User: How can a nanobody grip a largely helical surface where charged and greasy side chains lie side by side? The target is a DUF4259 domain-containing protein from Streptomycetaceae, possibly just one domain of it.

Target sequence: MGTWDIGPFENDMAADFAYTLDETAPEERENLVRATLIRAIRTQDYLDEGEEVVAAVALIAAQCPGGEPVSTSYGPDEALPTFAADLRMLAIDALDRVLAEKSELADLWDETADGPKWRQSIRRLRAVFDPEPEPQAEVLFDI

Starting nanobody: QVQLQESGGGLVQPGGSLRLSCAASGTDEEIILMGWYRQAPGKERELVASIYRGKNKFYAESVEGRFTISRDNVKNTLYLQMNSLKPEDTAMYYCRDFEDLSWGQGTQVTVSS

Computed backbone of the complex, before any changes:
């Protein structure tokens, strides 16, 4: 399976996750998203589901203020429920896990020229749930 | 394998209170996310409340301010305190360890005059 861009659904693993959601019973789709995030948060070995985590978080973010809609044909076709609020905290911790050590996705991107751009995209996605604080104190104190 | 046992349901009048319990056994590992679902007759199961890492609590809008989720880590038991109960709260209530995705038998809550 391949990756063709840094976007959450610009890879085969995320597209397969979208198909899995479409094939899942409507009342279980939220739990599929939740379980994907929990698996990542608990993983102490190498995380190899980073693409699915980012895809799952993008779907949650699309329902939030400041989140971008999923506008690619590689996202799920079937309706999703309004996600429960606990998924926002899970999303933060799951993305932190994707960016941490022992993350296959991060390791692969870090080997490329686009690694910093990809990491910035993950931080932007994370900020939907945990906005960056306003600059601490007036910057002039640090001059 | 985690095993969950719900209890504390019953019949109560509107405005009354109940406390549900969910005893977890079969694991020594931390259960990162636990919660309560309910299923009213003719409806799908819905998430009522969850607690993340024993402290971050989340509620459905329909119960916020009336229900309180909590966890006793020593007893490995999840609670749902339900106050100001309404007929709309009538449902079978289930607890869940979201890593295990299985369902127990539940405990019935009936709010009726």
């Amino acid at each position: 399976m391949g990756t063709w861009d840094i976007g959450p659904f610009e890879n085969d693993m995320a597209a397969d996750f979208a198909y899995t959601l479409d094939e899942t019973a409507p009342e279980e789709r939220e739990n599929l998203v939740r379980a994907t995030l929990i698996r990542a948060i608990r993983t102490q070995d190498y995380l190899d589901e980073g693409e699915e985590v980012v895809a799952a978080v993008a779907l949650i973010a699309a329902q939030c203020p400041g989140g971008e809609p999923v506008s690619t044909s590689y996202g799920p076709d079937e309706a999703l429920p309004t996600f429960a609020a606990d998924l926002r905290m899970l999303a933060i911790d799951a993305l932190d896990r994707v960016l941490a050590e022992k993350s296959e996705l991060a390791d692969l991107w870090d080997e490329t020229a686009d690694g910093p751009k990809w990491r910035q995209s993950i931080r932007r996605l994370r900020a939907v749930f945990d906005p960056e604080p306003e600059p601490q104190a007036e910057v002039l104190f640090d001059i | 394998q985690v095993q969950l046992q719900e209890s504390g349901g019953g019949l109560v009048q509107p405005g009354g209170s109940l406390r549900l319990s969910c005893a977890a056994s079969g694991t020594d590992e931390e259960i990162i996310l636990m919660g309560w679902y309910r299923q009213a007759p003719g409806k799908e199961r819905e998430l009522v409340a969850s607690i993340y890492r024993g402290k971050n609590k989340f509620y459905a809008e329909s119960v916020e301010g009336r229900f309180t989720i909590s966890r006793d880590n020593v007893k490995n038991t999840l609670y749902l305190q339900m106050n100001s109960l309404k007929p709309e709260d009538t449902a079978m209530y289930y607890c869940r360890d979201f890593e295990d995705l299985s369902w127990g038998q539940g405990t019935q809550v009936t709010v009726s005059s």

Reply: It has to cover hydrophobic groups while finding partners for the charges beside them. One target helix presents Arg34, Ile38 and Arg42, and another Asp86, Met89, Leu90 and Asp93. Numbering runs sequentially along each chain, without an antibody scheme. All structures and binding changes here are computed predictions, not observations.

User: What happens if the binder's phenylalanine 98 goes to tyrosine and leucine 101 to phenylalanine?

Reply: This variant is predicted to bind far worse. In the starting design these CDR3 residues rest against the target's Arg34 and Ala35, respectively. Both grow larger, but the variant cannot be placed reliably, so the cause is unclear.

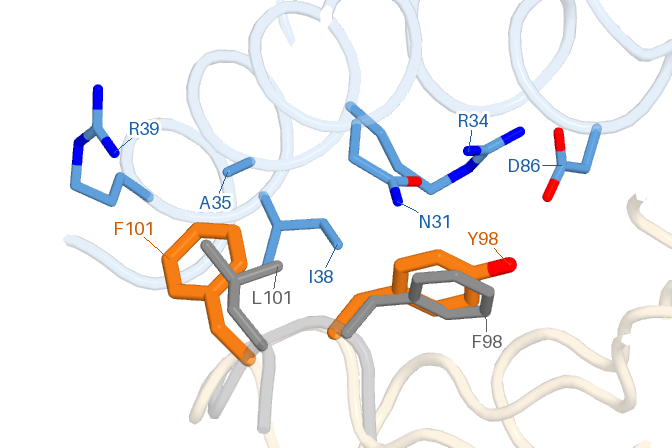
Phenylalanine 98 to tyrosine and leucine 101 to phenylalanine, overlaid on the earlier pose, with old side chains gray, new ones orange, and target residues including Arg34 and Ala35 blue. In every panel, a dashed line is a polar contact in that particular model; the description keeps to bonds found in a majority of the models.

User: What about glycine 54 to histidine, asparagine 56 to leucine and phenylalanine 58 to tyrosine, in CDR2?

Reply: The predicted effect is strongly negative. Originally Gly54 has no consistent partner, Asn56 grazes target Met89, and Phe58 lies against target Ala85 and Asp86. No dependable complex emerges to show which change is responsible.

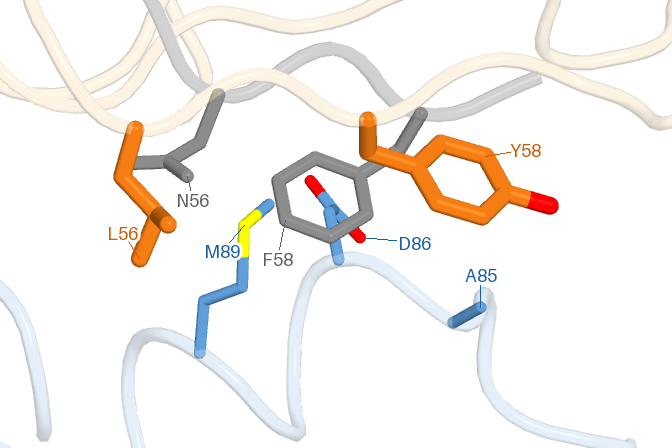
Phenylalanine 58 to tyrosine and asparagine 56 to leucine, with target Ala85, Asp86 and Met89.

User: And glutamate 29 to threonine with leucine 33 to aspartate, in CDR1?

Reply: Together they are predicted to strengthen binding, and this becomes the current lead. Position 29 gives up its salt bridge to target Arg42, but Asp33 forms one, keeping the leucine's contact with target Ile38 while leaving Arg34. The binder's Tyr52 trades its hydrogen bond to target Asp93 for bonds to Arg34 and Asp86, and meets Ile38. Binder Glu30 loses a backbone bond to Arg42, while binder Glu44 no longer sits near the like-charged target Glu27. Relocating the acid may let the interface settle more favorably.

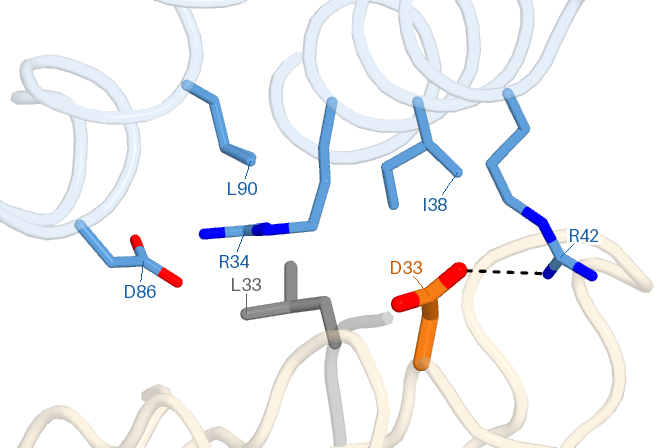
Leucine 33 to aspartate, with target Arg34, Ile38 and Arg42.

User: From that lead, how about phenylalanine 58 to tyrosine, phenylalanine 98 to leucine and glutamate 99 to aspartate?

Reply: That comes out far behind in the prediction, with no trustworthy placement. In the lead, Phe58 covers target Asp86 and Met89, Phe98 lies along target Arg34 and Ile38, and Glu99 pairs with target Arg42. Losing the ring at 98 or shortening the acid could each be costly.

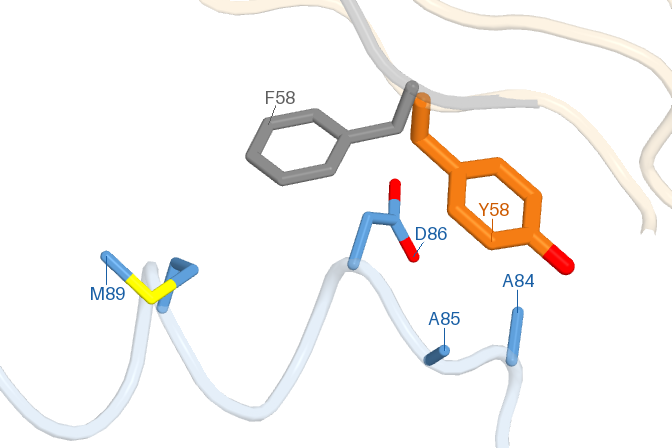
Phenylalanine 58 to tyrosine, overlaid on the earlier pose, with target Ala85, Asp86 and Met89.

User: Tyrosine 52 to tryptophan and phenylalanine 98 to histidine?

Reply: These are predicted to weaken binding greatly, leaving the arrangement uncertain. Tyr52 spans both target helices, hydrogen bonding to Arg34 and Asp86 and touching Ile38 and Leu90. Tryptophan is bulkier and lacks the hydroxyl, while histidine at 98 would offer Ile38 a more polar ring.

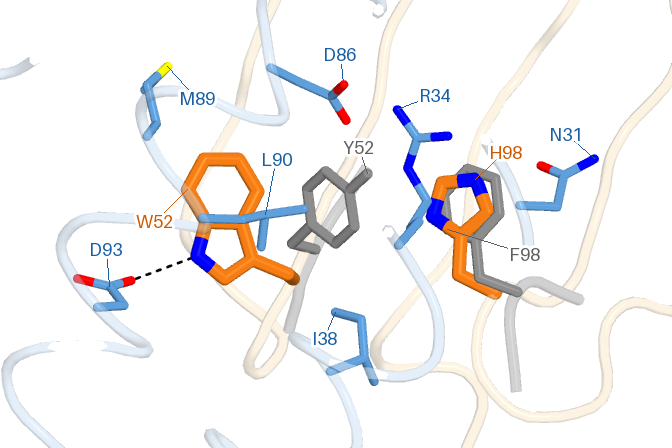
Tyrosine 52 to tryptophan and phenylalanine 98 to histidine, with target Arg34, Ile38, Asp86 and Leu90.

User: What if tyrosine 52 goes to valine and arginine 53 to glutamate?

Reply: The pair is predicted to be very harmful, and no clear binding mode appears. Valine probably cannot reach across the helices or replace the tyrosine's hydrogen bonds. Arg53 only brushes target Ile41 in the lead, though reversing its charge may also matter.

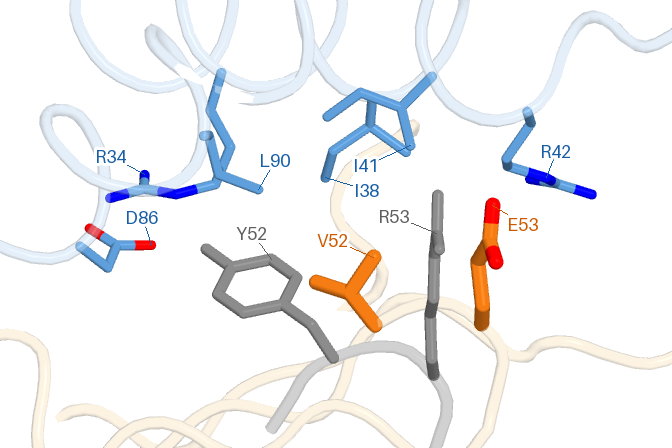
Tyrosine 52 to valine and arginine 53 to glutamate, with target Arg34, Ile38, Ile41 and Asp86.

User: How do asparagine 56 to leucine and leucine 101 to phenylalanine fare together?

Reply: They are predicted to be helpful, and both join the current lead. Where Leu101 only skims target Asn31, Phe101 settles against target Asn31, Leu32 and Ala35. The binder's Tyr52 also rests against target Arg34. Position 56 has no consistent partner before or after, so the broader ring at 101 is the likelier contributor, though neither change is tested alone.

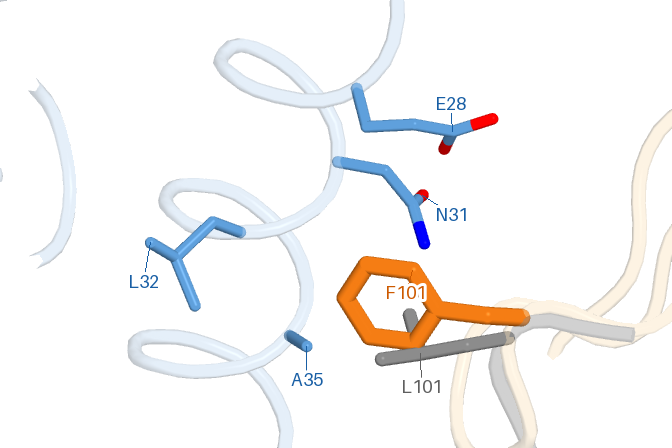
Leucine 101 to phenylalanine, with target Asn31, Leu32 and Ala35.

User: Suppose aspartate 33 goes to serine, glycine 54 to histidine and phenylalanine 98 to tyrosine.

Reply: Binding is predicted to be much weaker, and the complex is poorly defined. Serine lacks the charge that pairs Asp33 with target Arg42, a plausible cost. The other changes add bulk at the uninvolved Gly54 and a hydroxyl near target Arg34 and Ile38, with unknown effects.

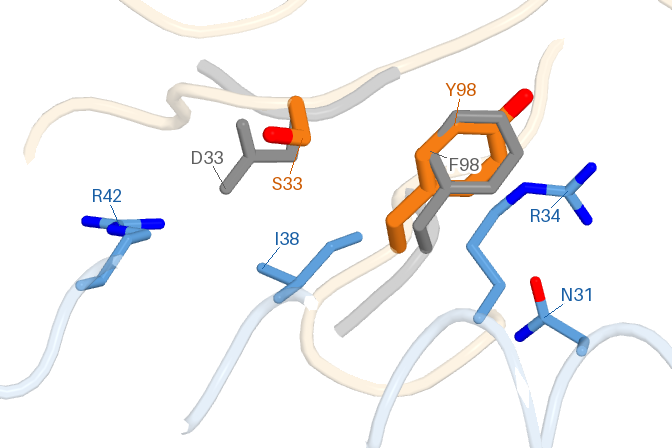
Phenylalanine 98 to tyrosine and aspartate 33 to serine, overlaid on the earlier pose, with target Arg34, Ile38 and Arg42.

User: And glycine 54 to histidine with phenylalanine 58 to tyrosine?

Reply: This variant is predicted to bind worse. His54 makes only glancing contact with target Ile41. Tyr58 keeps target Asp86 and Met89 and adds Ala85, while the binder's Tyr52 fits less closely against Asp86. These small shifts do not clearly explain the loss.

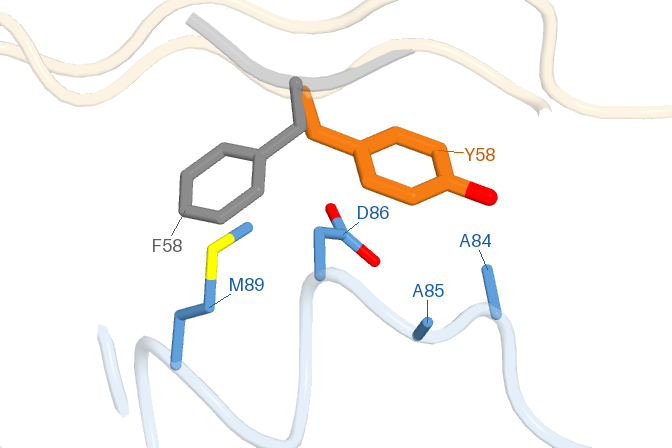
Phenylalanine 58 to tyrosine, with target Ala85, Asp86 and Met89.

User: What about arginine 53 to serine, phenylalanine 58 to tyrosine and phenylalanine 98 to tyrosine?

Reply: The predicted effect is negative. Ser53 loses the arginine's contact with target Ile41, and Tyr58 again adds target Ala85. Tyr98 stays against target Arg34 and Ile38 but drops the backbone hydrogen bond to Asn31, and the binder's Glu99 leaves Ile38. Thinner coverage of this helix may be the cost.

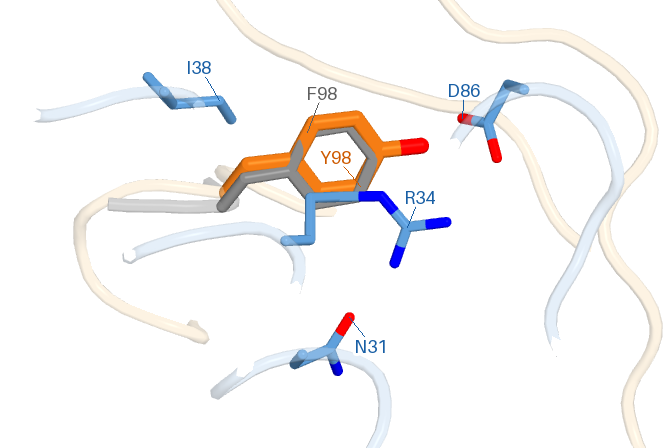
Phenylalanine 98 to tyrosine, with target Asn31, Arg34 and Ile38.

User: Leucine 56 to glutamate, phenylalanine 98 to tyrosine and phenylalanine 101 to leucine?

Reply: That combination comes out behind in the prediction. Glu56 brings a negative charge near target Asp93, where leucine has no partner. Leu101 gives up the ring's contacts with target Leu32 and Ala35, merely grazing Glu28 and Asn31. Tyr98 retains the phenylalanine's contacts, so repulsion and lost packing are the likelier explanations.

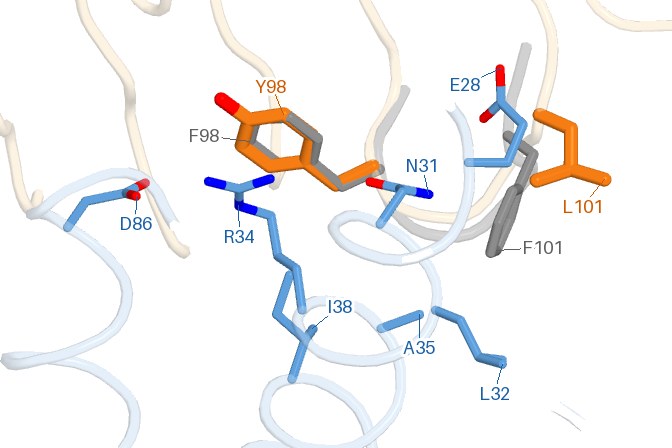
Phenylalanine 98 to tyrosine and phenylalanine 101 to leucine, with target Asn31, Leu32, Arg34 and Ala35.

User: How about just aspartate 33 to serine and glycine 54 to histidine?

Reply: They are predicted to weaken binding sharply, with no reliable structure. His54 alongside Tyr58 still allows a defined complex, so suspicion falls on removing Asp33, which touches target Ile38 and pairs with Arg42.

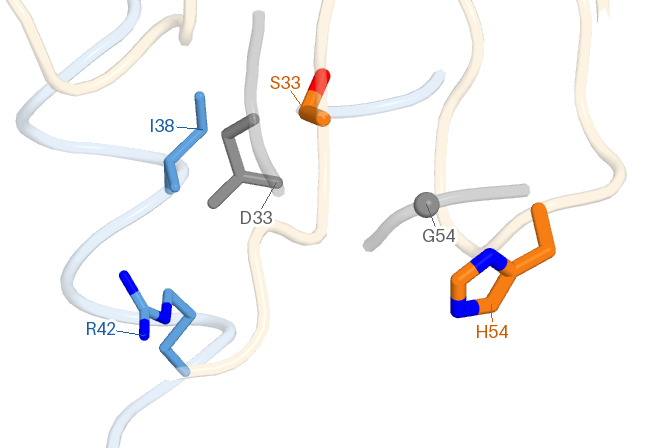
Aspartate 33 to serine and glycine 54 to histidine, with target Ile38 and Arg42.

User: What of tyrosine 52 to histidine, arginine 96 to asparagine and phenylalanine 101 to asparagine?

Reply: The variant is predicted to bind much worse and finds no convincing position. It disturbs Tyr52's link between the helices, removes Arg96's salt bridge to target Glu28, and replaces the ring covering target Leu32 and Ala35 with a small polar group. Any of these could contribute.

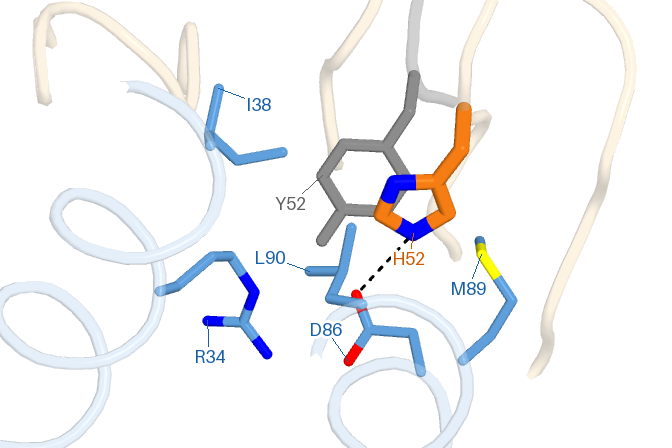
Tyrosine 52 to histidine, with target Arg34, Ile38, Asp86 and Leu90.

User: And tyrosine 52 to phenylalanine with arginine 53 to aspartate?

Reply: These are predicted to be severely harmful, leaving the complex unresolved. Phenylalanine keeps the ring but lacks the hydroxyl, suggesting that the hydrogen bonds to target Arg34 and Asp86 matter. However, Asp53 also replaces the arginine lying against target Ile41 and might repel the nearby target Asp93.

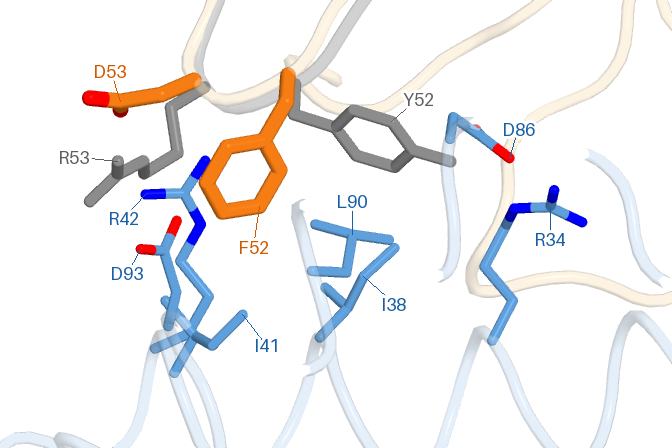
Tyrosine 52 to phenylalanine and arginine 53 to aspartate, with target Arg34, Ile41, Asp86 and Asp93.

User: What happens with arginine 53 to serine, glycine 54 to histidine and phenylalanine 98 to tyrosine?

Reply: This variant comes out ahead in the prediction and becomes the current lead. Ser53 leaves target Ile41 and just brushes Arg42, while His54 now lies against Ile41 and hydrogen bonds to target Asp93. Tyr98 keeps target Arg34 and Ile38 but loses the backbone bond to Asn31, which gains a hydrogen bond from the binder's Arg96. Framework Leu47 reaches target Asp86, though Tyr52 loses some packing. Each change also appears in variants that fall behind, so context seems decisive: perhaps the small serine makes room for the histidine.

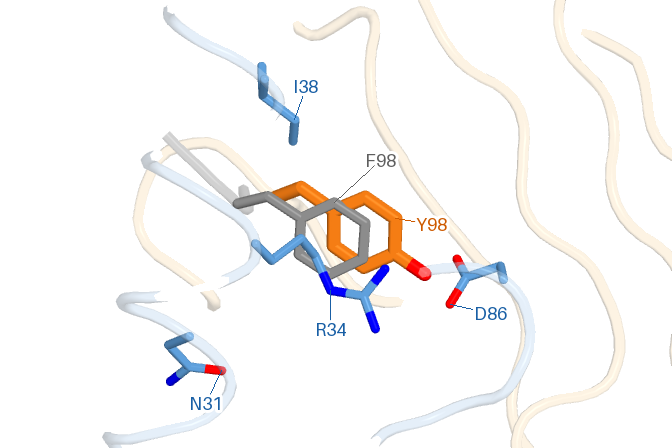
Phenylalanine 98 to tyrosine, with target Asn31, Arg34 and Ile38.

User: From there, isoleucine 32 to leucine, lysine 55 to glycine and phenylalanine 58 to tyrosine?

Reply: The set is predicted to be harmless, with no clear gain, so the lead stays. Position 32 still skims target Arg42, position 55 still has no regular partner, and Tyr58 covers the same target Ala85, Asp86 and Met89. The binder's Arg96 trades its bond to target Asn31 for a salt bridge with Glu28.

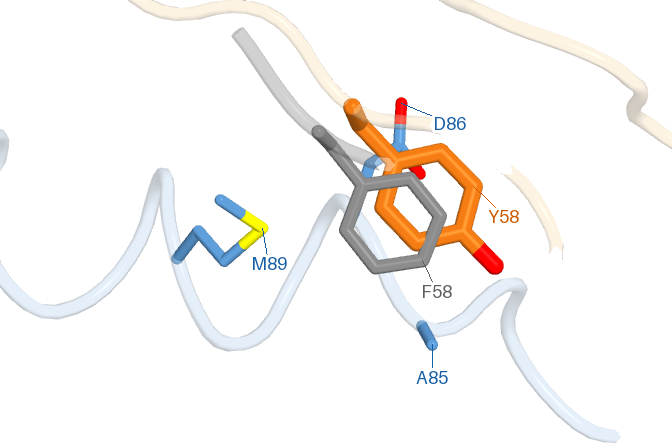
Phenylalanine 58 to tyrosine, with target Ala85, Asp86 and Met89.

User: And threonine 29 to isoleucine with phenylalanine 58 to tyrosine?

Reply: The predicted effect is about neutral, and neither change is kept. Neither residue at 29 consistently engages the target, and Tyr58 repeats the phenylalanine's contacts, so its hydroxyl appears to add little.

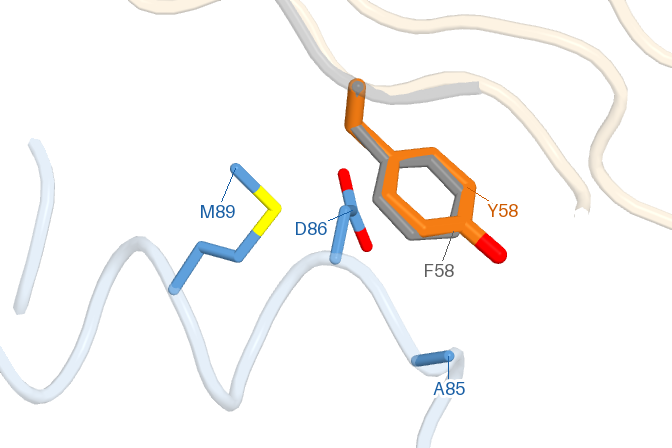
Phenylalanine 58 to tyrosine, beside target Ala85, Asp86 and Met89.

User: What about tyrosine 52 to lysine, phenylalanine 58 to arginine and tyrosine 98 to glutamine?

Reply: That is predicted to bind far worse, with no credible docking. Flexible polar chains replace the rings covering target Ile38, Met89 and Leu90. Positive charges might seem suited to target Asp86, but they apparently cannot make up for the lost aromatic contacts.

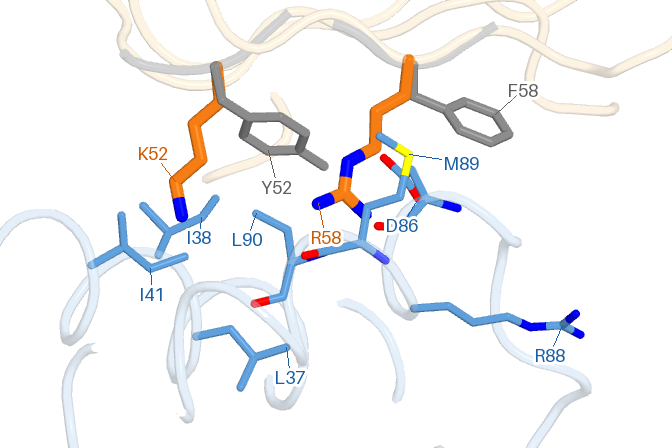
Tyrosine 52 to lysine and phenylalanine 58 to arginine, overlaid on the earlier pose, with target Ile38, Asp86, Met89 and Leu90.

User: Which design is best overall, and what does this target want?

Reply: The best carries Thr29, Asp33, Ser53, His54, Leu56, Tyr98 and Phe101. It is predicted to bind far better than the start, with a confidently modelled interface.

Final nanobody: QVQLQESGGGLVQPGGSLRLSCAASGTDTEIIDMGWYRQAPGKERELVASIYSHKLKFYAESVEGRFTISRDNVKNTLYLQMNSLKPEDTAMYYCRDYEDFSWGQGTQVTVSS

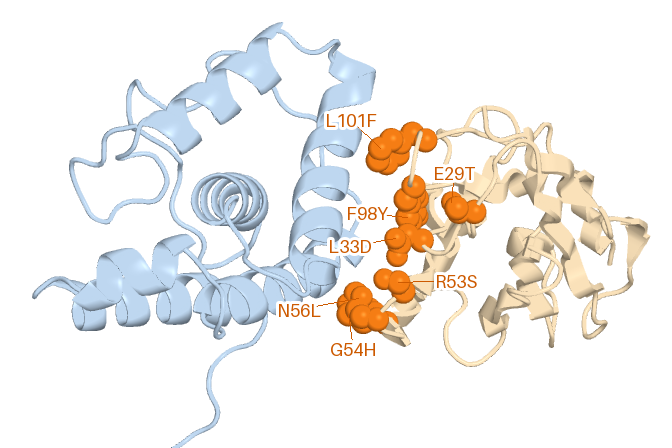
The whole final complex, with the target pale blue, the binder pale orange and side chains that differ from the start as orange spheres.

The predictions favor tyrosine at binder position 52, hydrogen bonding to target Arg34 and Asp86 while covering Ile38 and Leu90. They favor acids at 33 and 99 for target Arg42, and aromatic rings at 58 against target Met89, at 98 against Arg34 and Ile38, and at 101 against Asn31 and Ala35. Histidine at 54 suits target Ile41 and Asp93 when accompanied by Ser53 and Tyr98. In the final model, binder Leu56 meets target Met89 and Leu90, Ser50 bonds to target Asp86, and Arg96 to target Asn31.

The predictions argue against replacing the binder's Tyr52, removing the charge at 33, shrinking the ring at 101, or putting acids at 53 or 56, near the target's acidic helix. Since changes always come in groups, these preferences remain inferences.